Mutations in a nanobody designed against a DUF2849 domain-containing protein

The target is a DUF2849 domain-containing protein from a Rhodospirillaceae bacterium.

Target sequence: MSIRTSRIPAENTAQAITANRLSDGSVIYLTAKDNWSERIEDCQSAPDPQAAKVLLHQAQRHAANGHVVGPYLFKIEHENGTPVALGRREIIRTRGPSVGTDLKRPI

Starting nanobody, numbered sequentially along the chain: QVQLQESGGGLVQAGGSLRLSCAASGTISRINYMGWYRQAPGKERELVASIFGDSNINYADSVKGRFTISRDNAKNTVYLQMNSLKPEDTAVYYCAVATLRRGRPRSLNVYWGQGTQVTVSS

The two are predicted to dock like this:
């Protein structure tokens, strides 16, 4: 296939925005209230390519204001009405550090 | 371990200039973000200027045309050249640096400096 189309999730998938909070490096998700939550359940869903473009542009304004770093679109689906990440990397990212090996704090 | 050392603050007359520096030292992974923030008494900390990646520069509206952010990658240092200073620029200025973290996708380590006082007298 030599023609590329939009990367829109087709059937039962959608996209959402994640980034890192600059103040503490936390994984965060853009909400429908134009703010950020550490809970993926609060994310704004973009069901089609036009909605995804709007979300990304919105997130990029937050990055320009210096409160978040590295916003990007990632794939989600809805499980019993609740957004869940698609793909192993994004699933691991939603859980945060459960062991101290990848983020150490001085004690 | 990353330590940030700000320098270059001080007292200056309105219309004057200062240059702030922030040098990162220690065990430094790839720097993804460098920025300057400020906090005046009784106000929230606000972005002044930032560099994301290699060339994505942003300025607060209140400093556009007067302040210039730059970096020296060899020295892991970010600079803020502040010209045409106004009393409203009086604040503690903080350096922020974010580095890519190993072992966790798209995670950042974020470091803040201790702050340097800038006072602009009329």
């Amino acid at each position: 296939m030599s023609i590329r189309t939009s990367r829109i999730p087709a059937e039962n998938t959608a996209q959402a925005i994640t980034a890192n909070r600059l103040s503490d490096g936390s994984v965060i998700y853009l909400t429908a209230k134009d703010n950020w939550s550490e809970r993926i359940e609060d994310c704004q869903s973009a069901p089609d390519p036009q909605a995804a473009k709007v979300l990304l542009h919105q997130a990029q304004r937050h990055a320009a204001n210096g409160h978040v770093v590295g916003p990007y679109l990632f794939k989600i689906e809805h499980e019993n009405g609740t957004p869940v990440a698609l793909g192993r990397r994004e699933i691991i990212r939603t859980r945060g550090p459960s062991v101290g090996t990848d983020l150490k704090r001085p004690i | 371990q990353v330590q940030l050392q700000e320098s270059g603050g001080g007292l200056v007359q309105a219309g004057g200039s200062l240059r702030l520096s922030c040098a990162a030292s220690g065990t430094i992974s790839r720097i993804n973000y460098m920025g300057w923030y400020r906090q005046a008494p009784g106000k929230e900390r606000e972005l002044v200027a930032s560099i994301f990646g290699d060339s994505n520069i942003n300025y607060a509206d209140s400093v556009k045309g007067r302040f210039t952010i730059s970096r020296d990658n060899a020295k892991n240092t970010v600079y803020l050249q502040m010209n045409s200073l106004k009393p409203e620029d009086t604040a503690v200025y903080y350096c922020a640096v974010a580095t890519l973290r190993r072992g966790r996708p798209r995670s950042l380590n974020v470091y803040w400096g201790q702050g340097t006082q800038v006072t602009v007298s009329s």

All structures and binding changes are computed by a model that evaluates predicted interfaces, and none is measured.

The first variant, A98L, enlarges a CDR3 alanine that has no stable contact with the target. When it is introduced, the predicted verdict for binding is improvement, and it becomes the working design. L98 rests against target L22 and V69, probably covering a hydrophobic patch that alanine cannot reach. The nanobody also shifts: its L108 gains a backbone hydrogen bond with target G25 and its V110 meets target D24, while its R106 leaves target Y72 and loses a salt bridge to target E90.

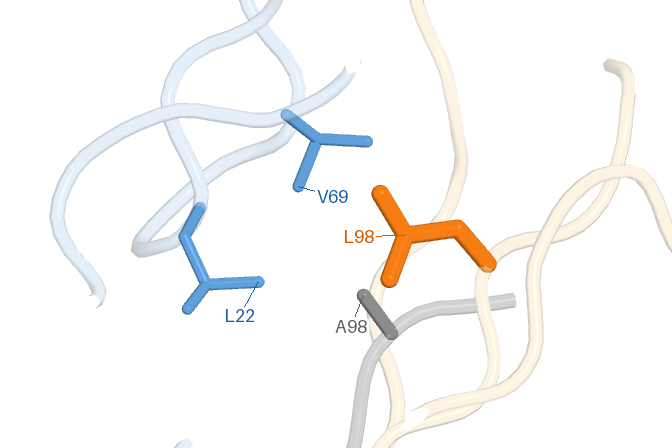
A98L beside target L22 and V69, with the old side chain gray, the new one orange and target residues blue. Throughout, dashed lines are the polar contacts of just the one model drawn; some don't hold up in repeat predictions, and the text doesn't count them.

L98Q replaces the leucine lying against target L22 and V69. With this mutation, the target is expected to find the nanobody a far looser partner. No reliable binding geometry emerges. Glutamine is close to leucine in size, so the likely problem is a polar amide facing two nonpolar side chains.

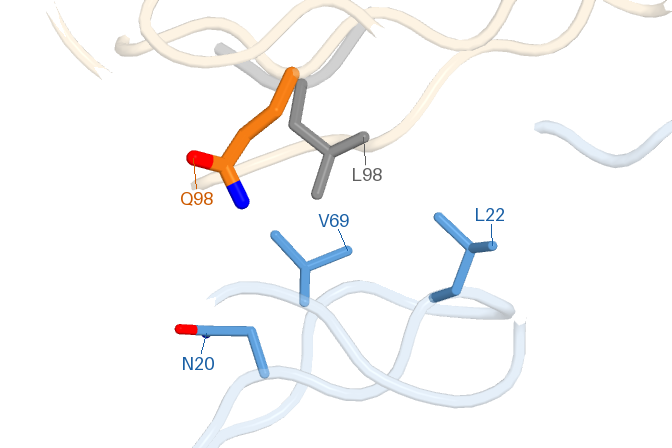
L98Q overlaid on the earlier pose, with target N20, L22 and V69.

In R101A/R106S/L108I, R101 has no stable contact, whereas R106 hydrogen-bonds to target N20, R93 and R95 and lies along G96. Binder L108 touches target N20 and pairs with the G25 backbone. The substitutions greatly reduce predicted affinity. The complex cannot be modelled with confidence, and the loss cannot be assigned to one mutation.

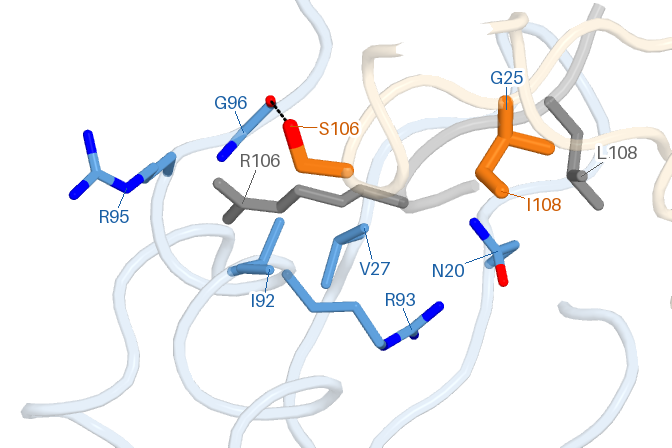
R106S and L108I with target N20, G25, R93, R95 and G96.

Y33R/R106V/S107N removes the same arginine, together with Y33 in CDR1, which touches target V69, and S107, which grazes target N20 and G25 to V27. The predicted effect is that binding gets much weaker. The nanobody's placement is uncertain, leaving no contacts to explain the result.

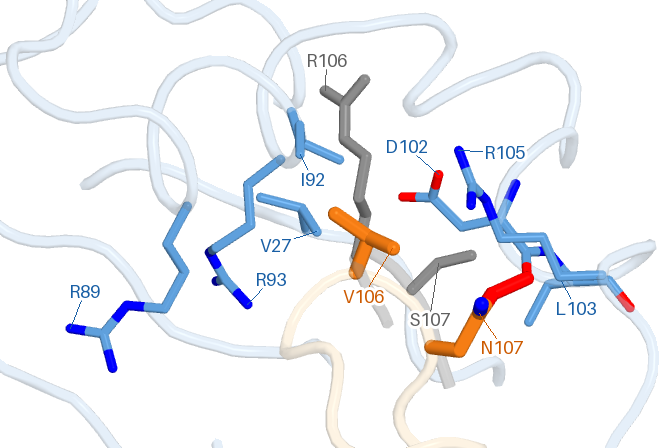
R106V and S107N with target V27, R89, I92 and R93.

Y33H/R101Y/N109H changes the tyrosine on target V69 and two CDR3 residues without stable contacts. The computed consequence is that binding worsens. H33 still touches target V69. Binder R106 stops resting against target R93, although binder F52 reaches target Y72 and binder P105 reaches target R89 and I92. These mixed changes point to no clear cause.

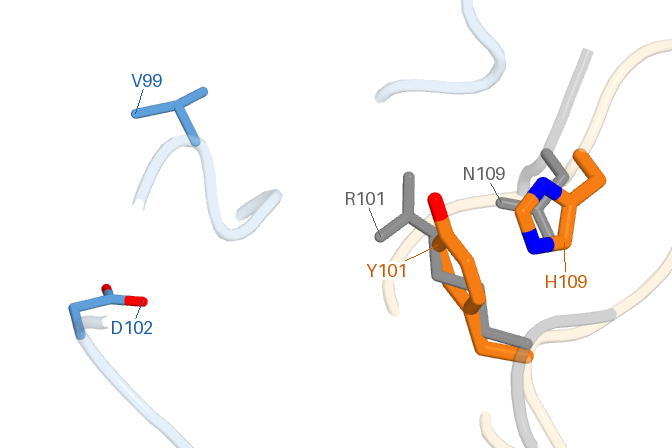
R101Y and N109H with target V99 and D102.

N32D/L98A/L108F alters a noncontacting CDR1 residue, the leucine on target L22 and V69, and the leucine at target N20 and G25. The model classes this variant as affinity-lowering. It yields no dependable pose. Undoing A98L plausibly contributes, though the other mutations may also matter.

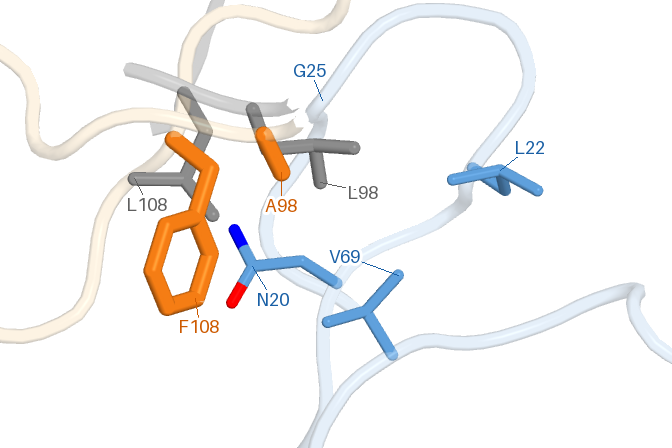
L108F and L98A with target N20, L22, G25 and V69.

Y33D/R101F/V110Y replaces the residues touching target V69 (Y33) and D24 (V110), along with the noncontacting R101. If these are introduced, the predicted verdict is severe impairment. No trustworthy interface is obtained. A carboxylate beside the target's valine or crowding at binder position 110 could be responsible, but neither is tested alone.

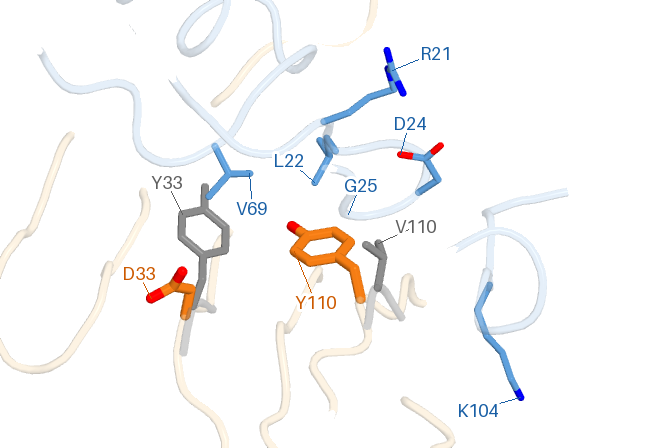
V110Y and Y33D overlaid on the earlier pose, with target L22, D24 and V69.

R101H/R106K/N109E changes two noncontacting residues and the arginine that bonds to the backbone of target R93 and R95. The target is predicted to find this nanobody a much looser partner. Its pose is unresolved, so the cause is unclear, but keeping a positive charge at binder position 106 is not enough in this combination.

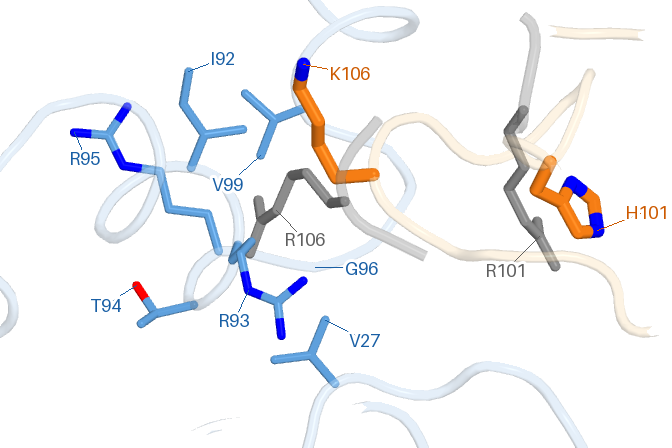
R106K and R101H with target R93, R95, G96 and V99.

R104N shortens a CDR3 residue that leans on target P97. The substitution reduces modelled affinity. N104 keeps that contact and adds a hydrogen bond to the backbone of target G96, so the contacts do not explain the decline.

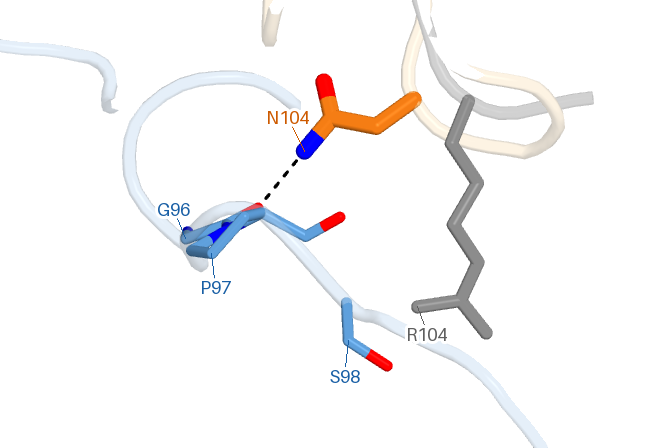
R104N with target G96, P97 and S98.

Y33G/R101K/L108Y removes the ring on target V69, alters the noncontacting R101 and enlarges the leucine at target N20 and G25. Binding is expected to get neither stronger nor weaker, and the working design still carries only A98L. In a shifted pose, G33 makes no stable contact, and Y108 keeps target N20 but loses the G25 bond. New CDR3 contacts with target Y72, R89 and G96 may offset packing lost at target L22, A64 and V69.

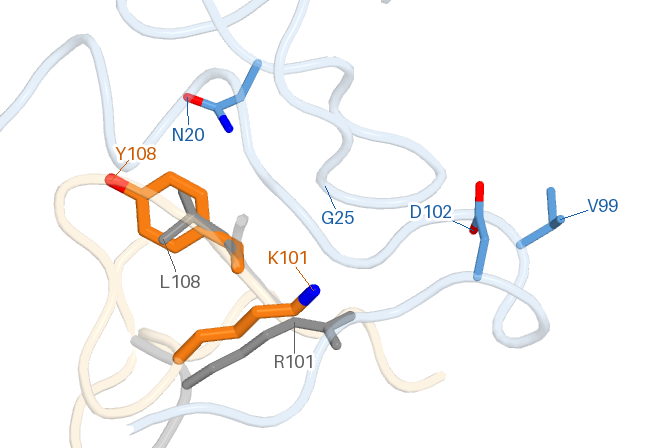
L108Y and R101K with target N20, G25, V99 and D102.

G103E/R106G/S107Y replaces a noncontacting glycine, the arginine lying along target R93, R95 and G96, and the serine that skims the target strand around S26. Here predicted binding improves greatly, and all three mutations enter the working design. Y107 lies against target S26 and V27, G106 bonds through its backbone to target N20 and R93, and E103 only brushes target S98. Binder R101 gains a hydrogen bond to the target D24 backbone, and binder P105 meets target I92. Glycine's flexibility may let the loop settle while tyrosine covers the strand, although their effects are not separated.

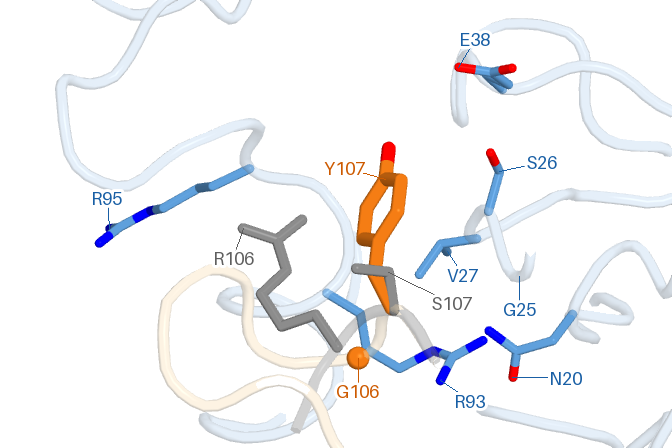
R106G and S107Y with target N20, S26, V27, R93 and R95.

E103D/L108P/V110P changes the residues at target S98 (E103), N20 and G25 (L108), and D24 (V110). The variant is predicted to be strongly affinity-lowering. Both prolines keep the earlier packing, but P108, which has no amide hydrogen, loses the bond with target G25. D103 has no stable contact, and binder R101 and P105 lose theirs, although Y107 gains target G96 and P97. Two prolines probably restrict the loop unfavorably.

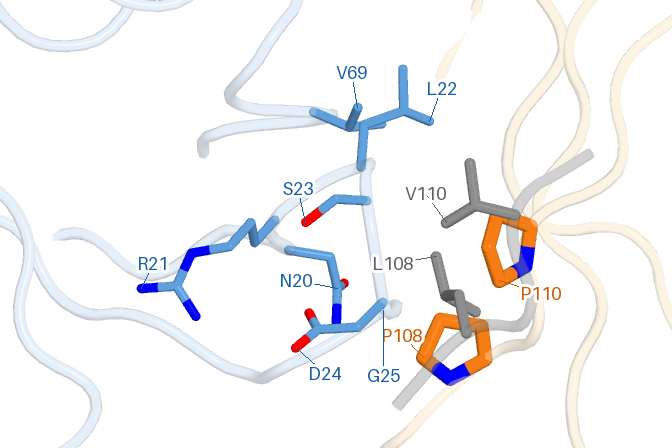
V110P and L108P with target N20, L22, D24 and G25.

L108V alone shortens the leucine that touches target N20 and pairs with the G25 backbone. The computed verdict is a large impairment. V108 retains both interactions and also rests against target G25, while binder V110 loses target D24. So small a change hardly explains the outcome. Branching next to the backbone may suit this position poorly, which would also fit the variant containing L108I.

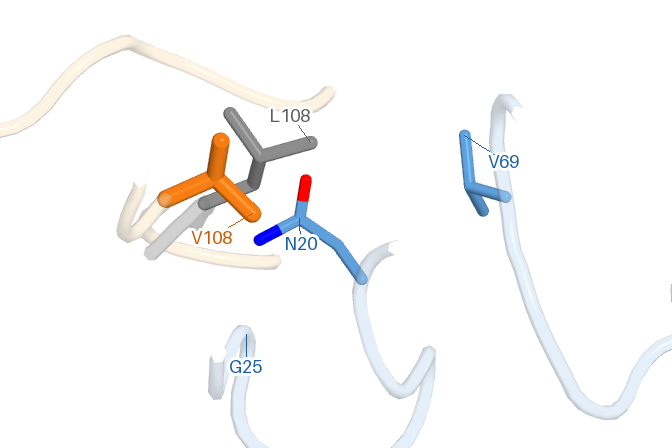
L108V with target N20, G25 and V69.

G53R/L100P/R104N combines changes at noncontacting positions in CDR2 and CDR3 with replacement of the arginine on target P97. The target is expected to find this a tighter partner, and it becomes the working design. N104 now touches target I92 and hydrogen-bonds to the backbones of I92 and G96, while R53 and P100 make no stable contact. Binder Y37 gains a hydrogen bond to target G66, and binder L47 and F52 gain packing on target G66 and V69, respectively. L47 loses a backbone bond with target A64, and binder P105 leaves target I92. Because R104N alone is unfavorable in the earlier loop, any benefit from it presumably depends on the surrounding mutations.

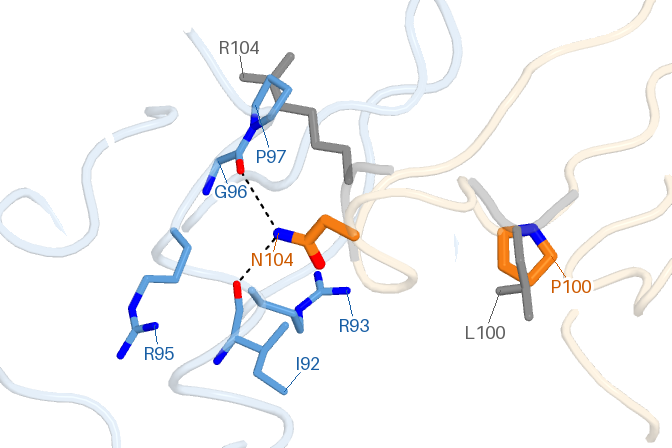
R104N and L100P with target I92, G96 and P97.

N58Q lengthens a CDR2 residue that just reaches target A63. The substitution is about neutral for predicted affinity and is not kept. Q58 hydrogen-bonds to the backbone of target Q60, but the newly gained contacts at target G66 and V69 disappear, possibly cancelling the benefit.

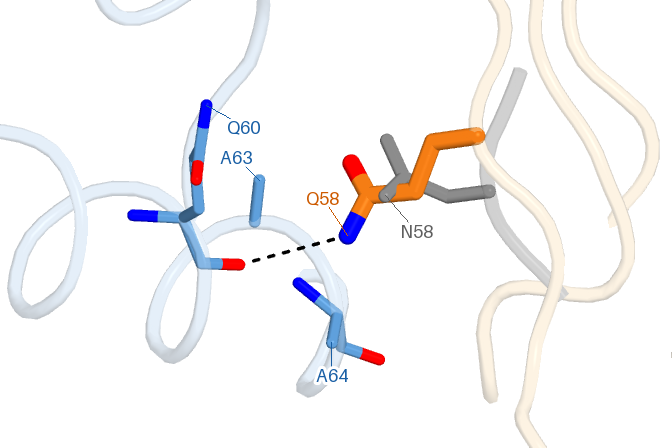
N58Q with target Q60, A63 and A64.

Y107I replaces a ring that, in the working design, spans target S26, V27, G96 and P97. The modelled effect is that binding gets weaker. I107 keeps only target G96 and P97, suggesting that isoleucine is too short to bridge the two segments.

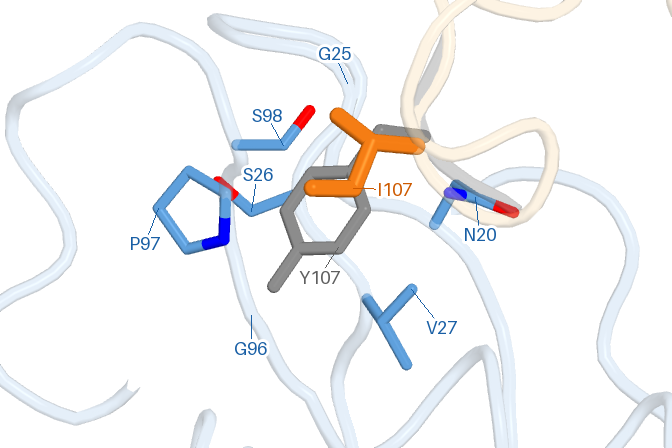
Y107I with target S26, V27, G96 and P97.

N58S/L98V/Y107V shrinks that tyrosine, the asparagine near target A63 and the leucine on target L22 and V69. Predicted binding worsens sharply. No credible pose is found. Valine may be too short at both packing sites, though the individual costs are unknown.

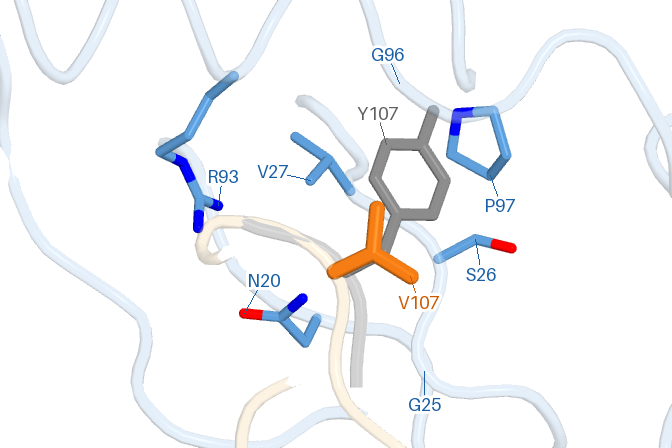
Y107V with target S26, V27, G96 and P97.

Y107R puts a long, charged side chain in place of the ring on target S26, V27, G96 and P97. The model marks this variant as affinity-lowering. R107 makes only glancing contacts, and binder N104 moves a hydrogen bond from target I92 to R95. Length apparently cannot substitute for a broad aromatic surface.

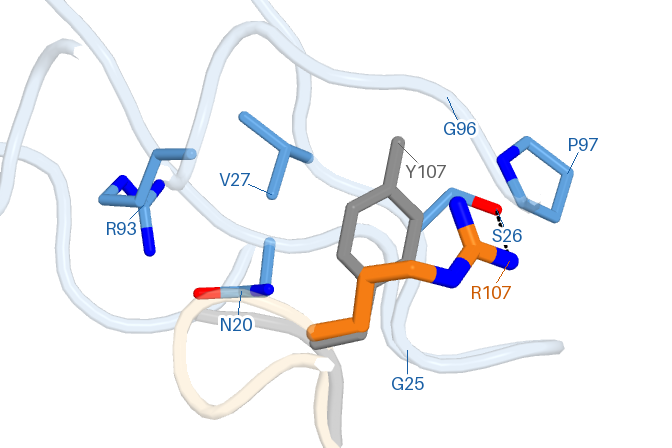
Y107R with target N20, G25, S26, V27 and P97.

Y33I/F52T/N104I changes the rings on target V69 (Y33 and F52) and G70 (F52), and the asparagine bonded to target I92 and G96. With these introduced, the predicted verdict is impairment. The pose shifts: I33 keeps target V69, T52 has no stable contact, and I104 rests on target P97 with a side chain unable to hydrogen-bond. The lost aromatic packing and hydrogen bonds could both contribute, as could reduced contact with target G66.

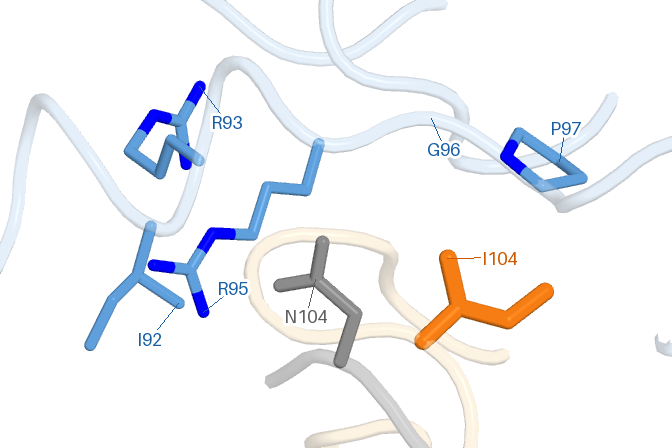
N104I with target I92, G96 and P97.

The best design overall is G53R/A98L/L100P/G103E/R104N/R106G/S107Y, which has a confidently modelled interface and is predicted to bind far better than the starting nanobody.

Final sequence: QVQLQESGGGLVQAGGSLRLSCAASGTISRINYMGWYRQAPGKERELVASIFRDSNINYADSVKGRFTISRDNAKNTVYLQMNSLKPEDTAVYYCAVLTPRRENPGYLNVYWGQGTQVTVSS

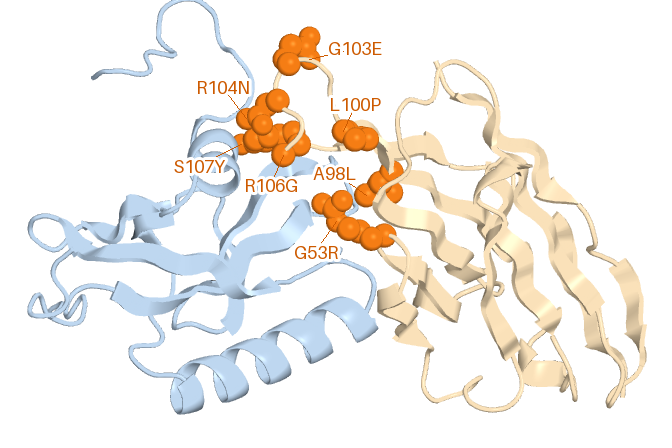
The final complex, with the target pale blue, the nanobody pale orange and side chains that differ from the start as orange spheres.

The predictions favor a binder that covers target L22 and V69 with nonpolar side chains. Leucine at binder position 98 does this better than alanine or glutamine, and binder Y33, Y37, F52 and W112 share the same patch. The framework residues Y37 and L47 also hold the target loop at G66.

The predictions also favor a CDR3 that combines packing with backbone hydrogen bonds. Tyrosine at 107 bridges target S26 and V27 to G96 and P97, outperforming isoleucine and arginine, and leucine at 108 is much preferred to valine beside target N20 and G25. Glycine at 106 and asparagine at 104 bond to the target segment from I92 to G96, but both are supported only in combination with other mutations. The changes to avoid are a polar or smaller residue at 98, loss of the ring at 107, branching near the backbone at 108 and, less certainly, prolines at 108 and 110. An added hydrogen bond does not by itself ensure better predicted binding.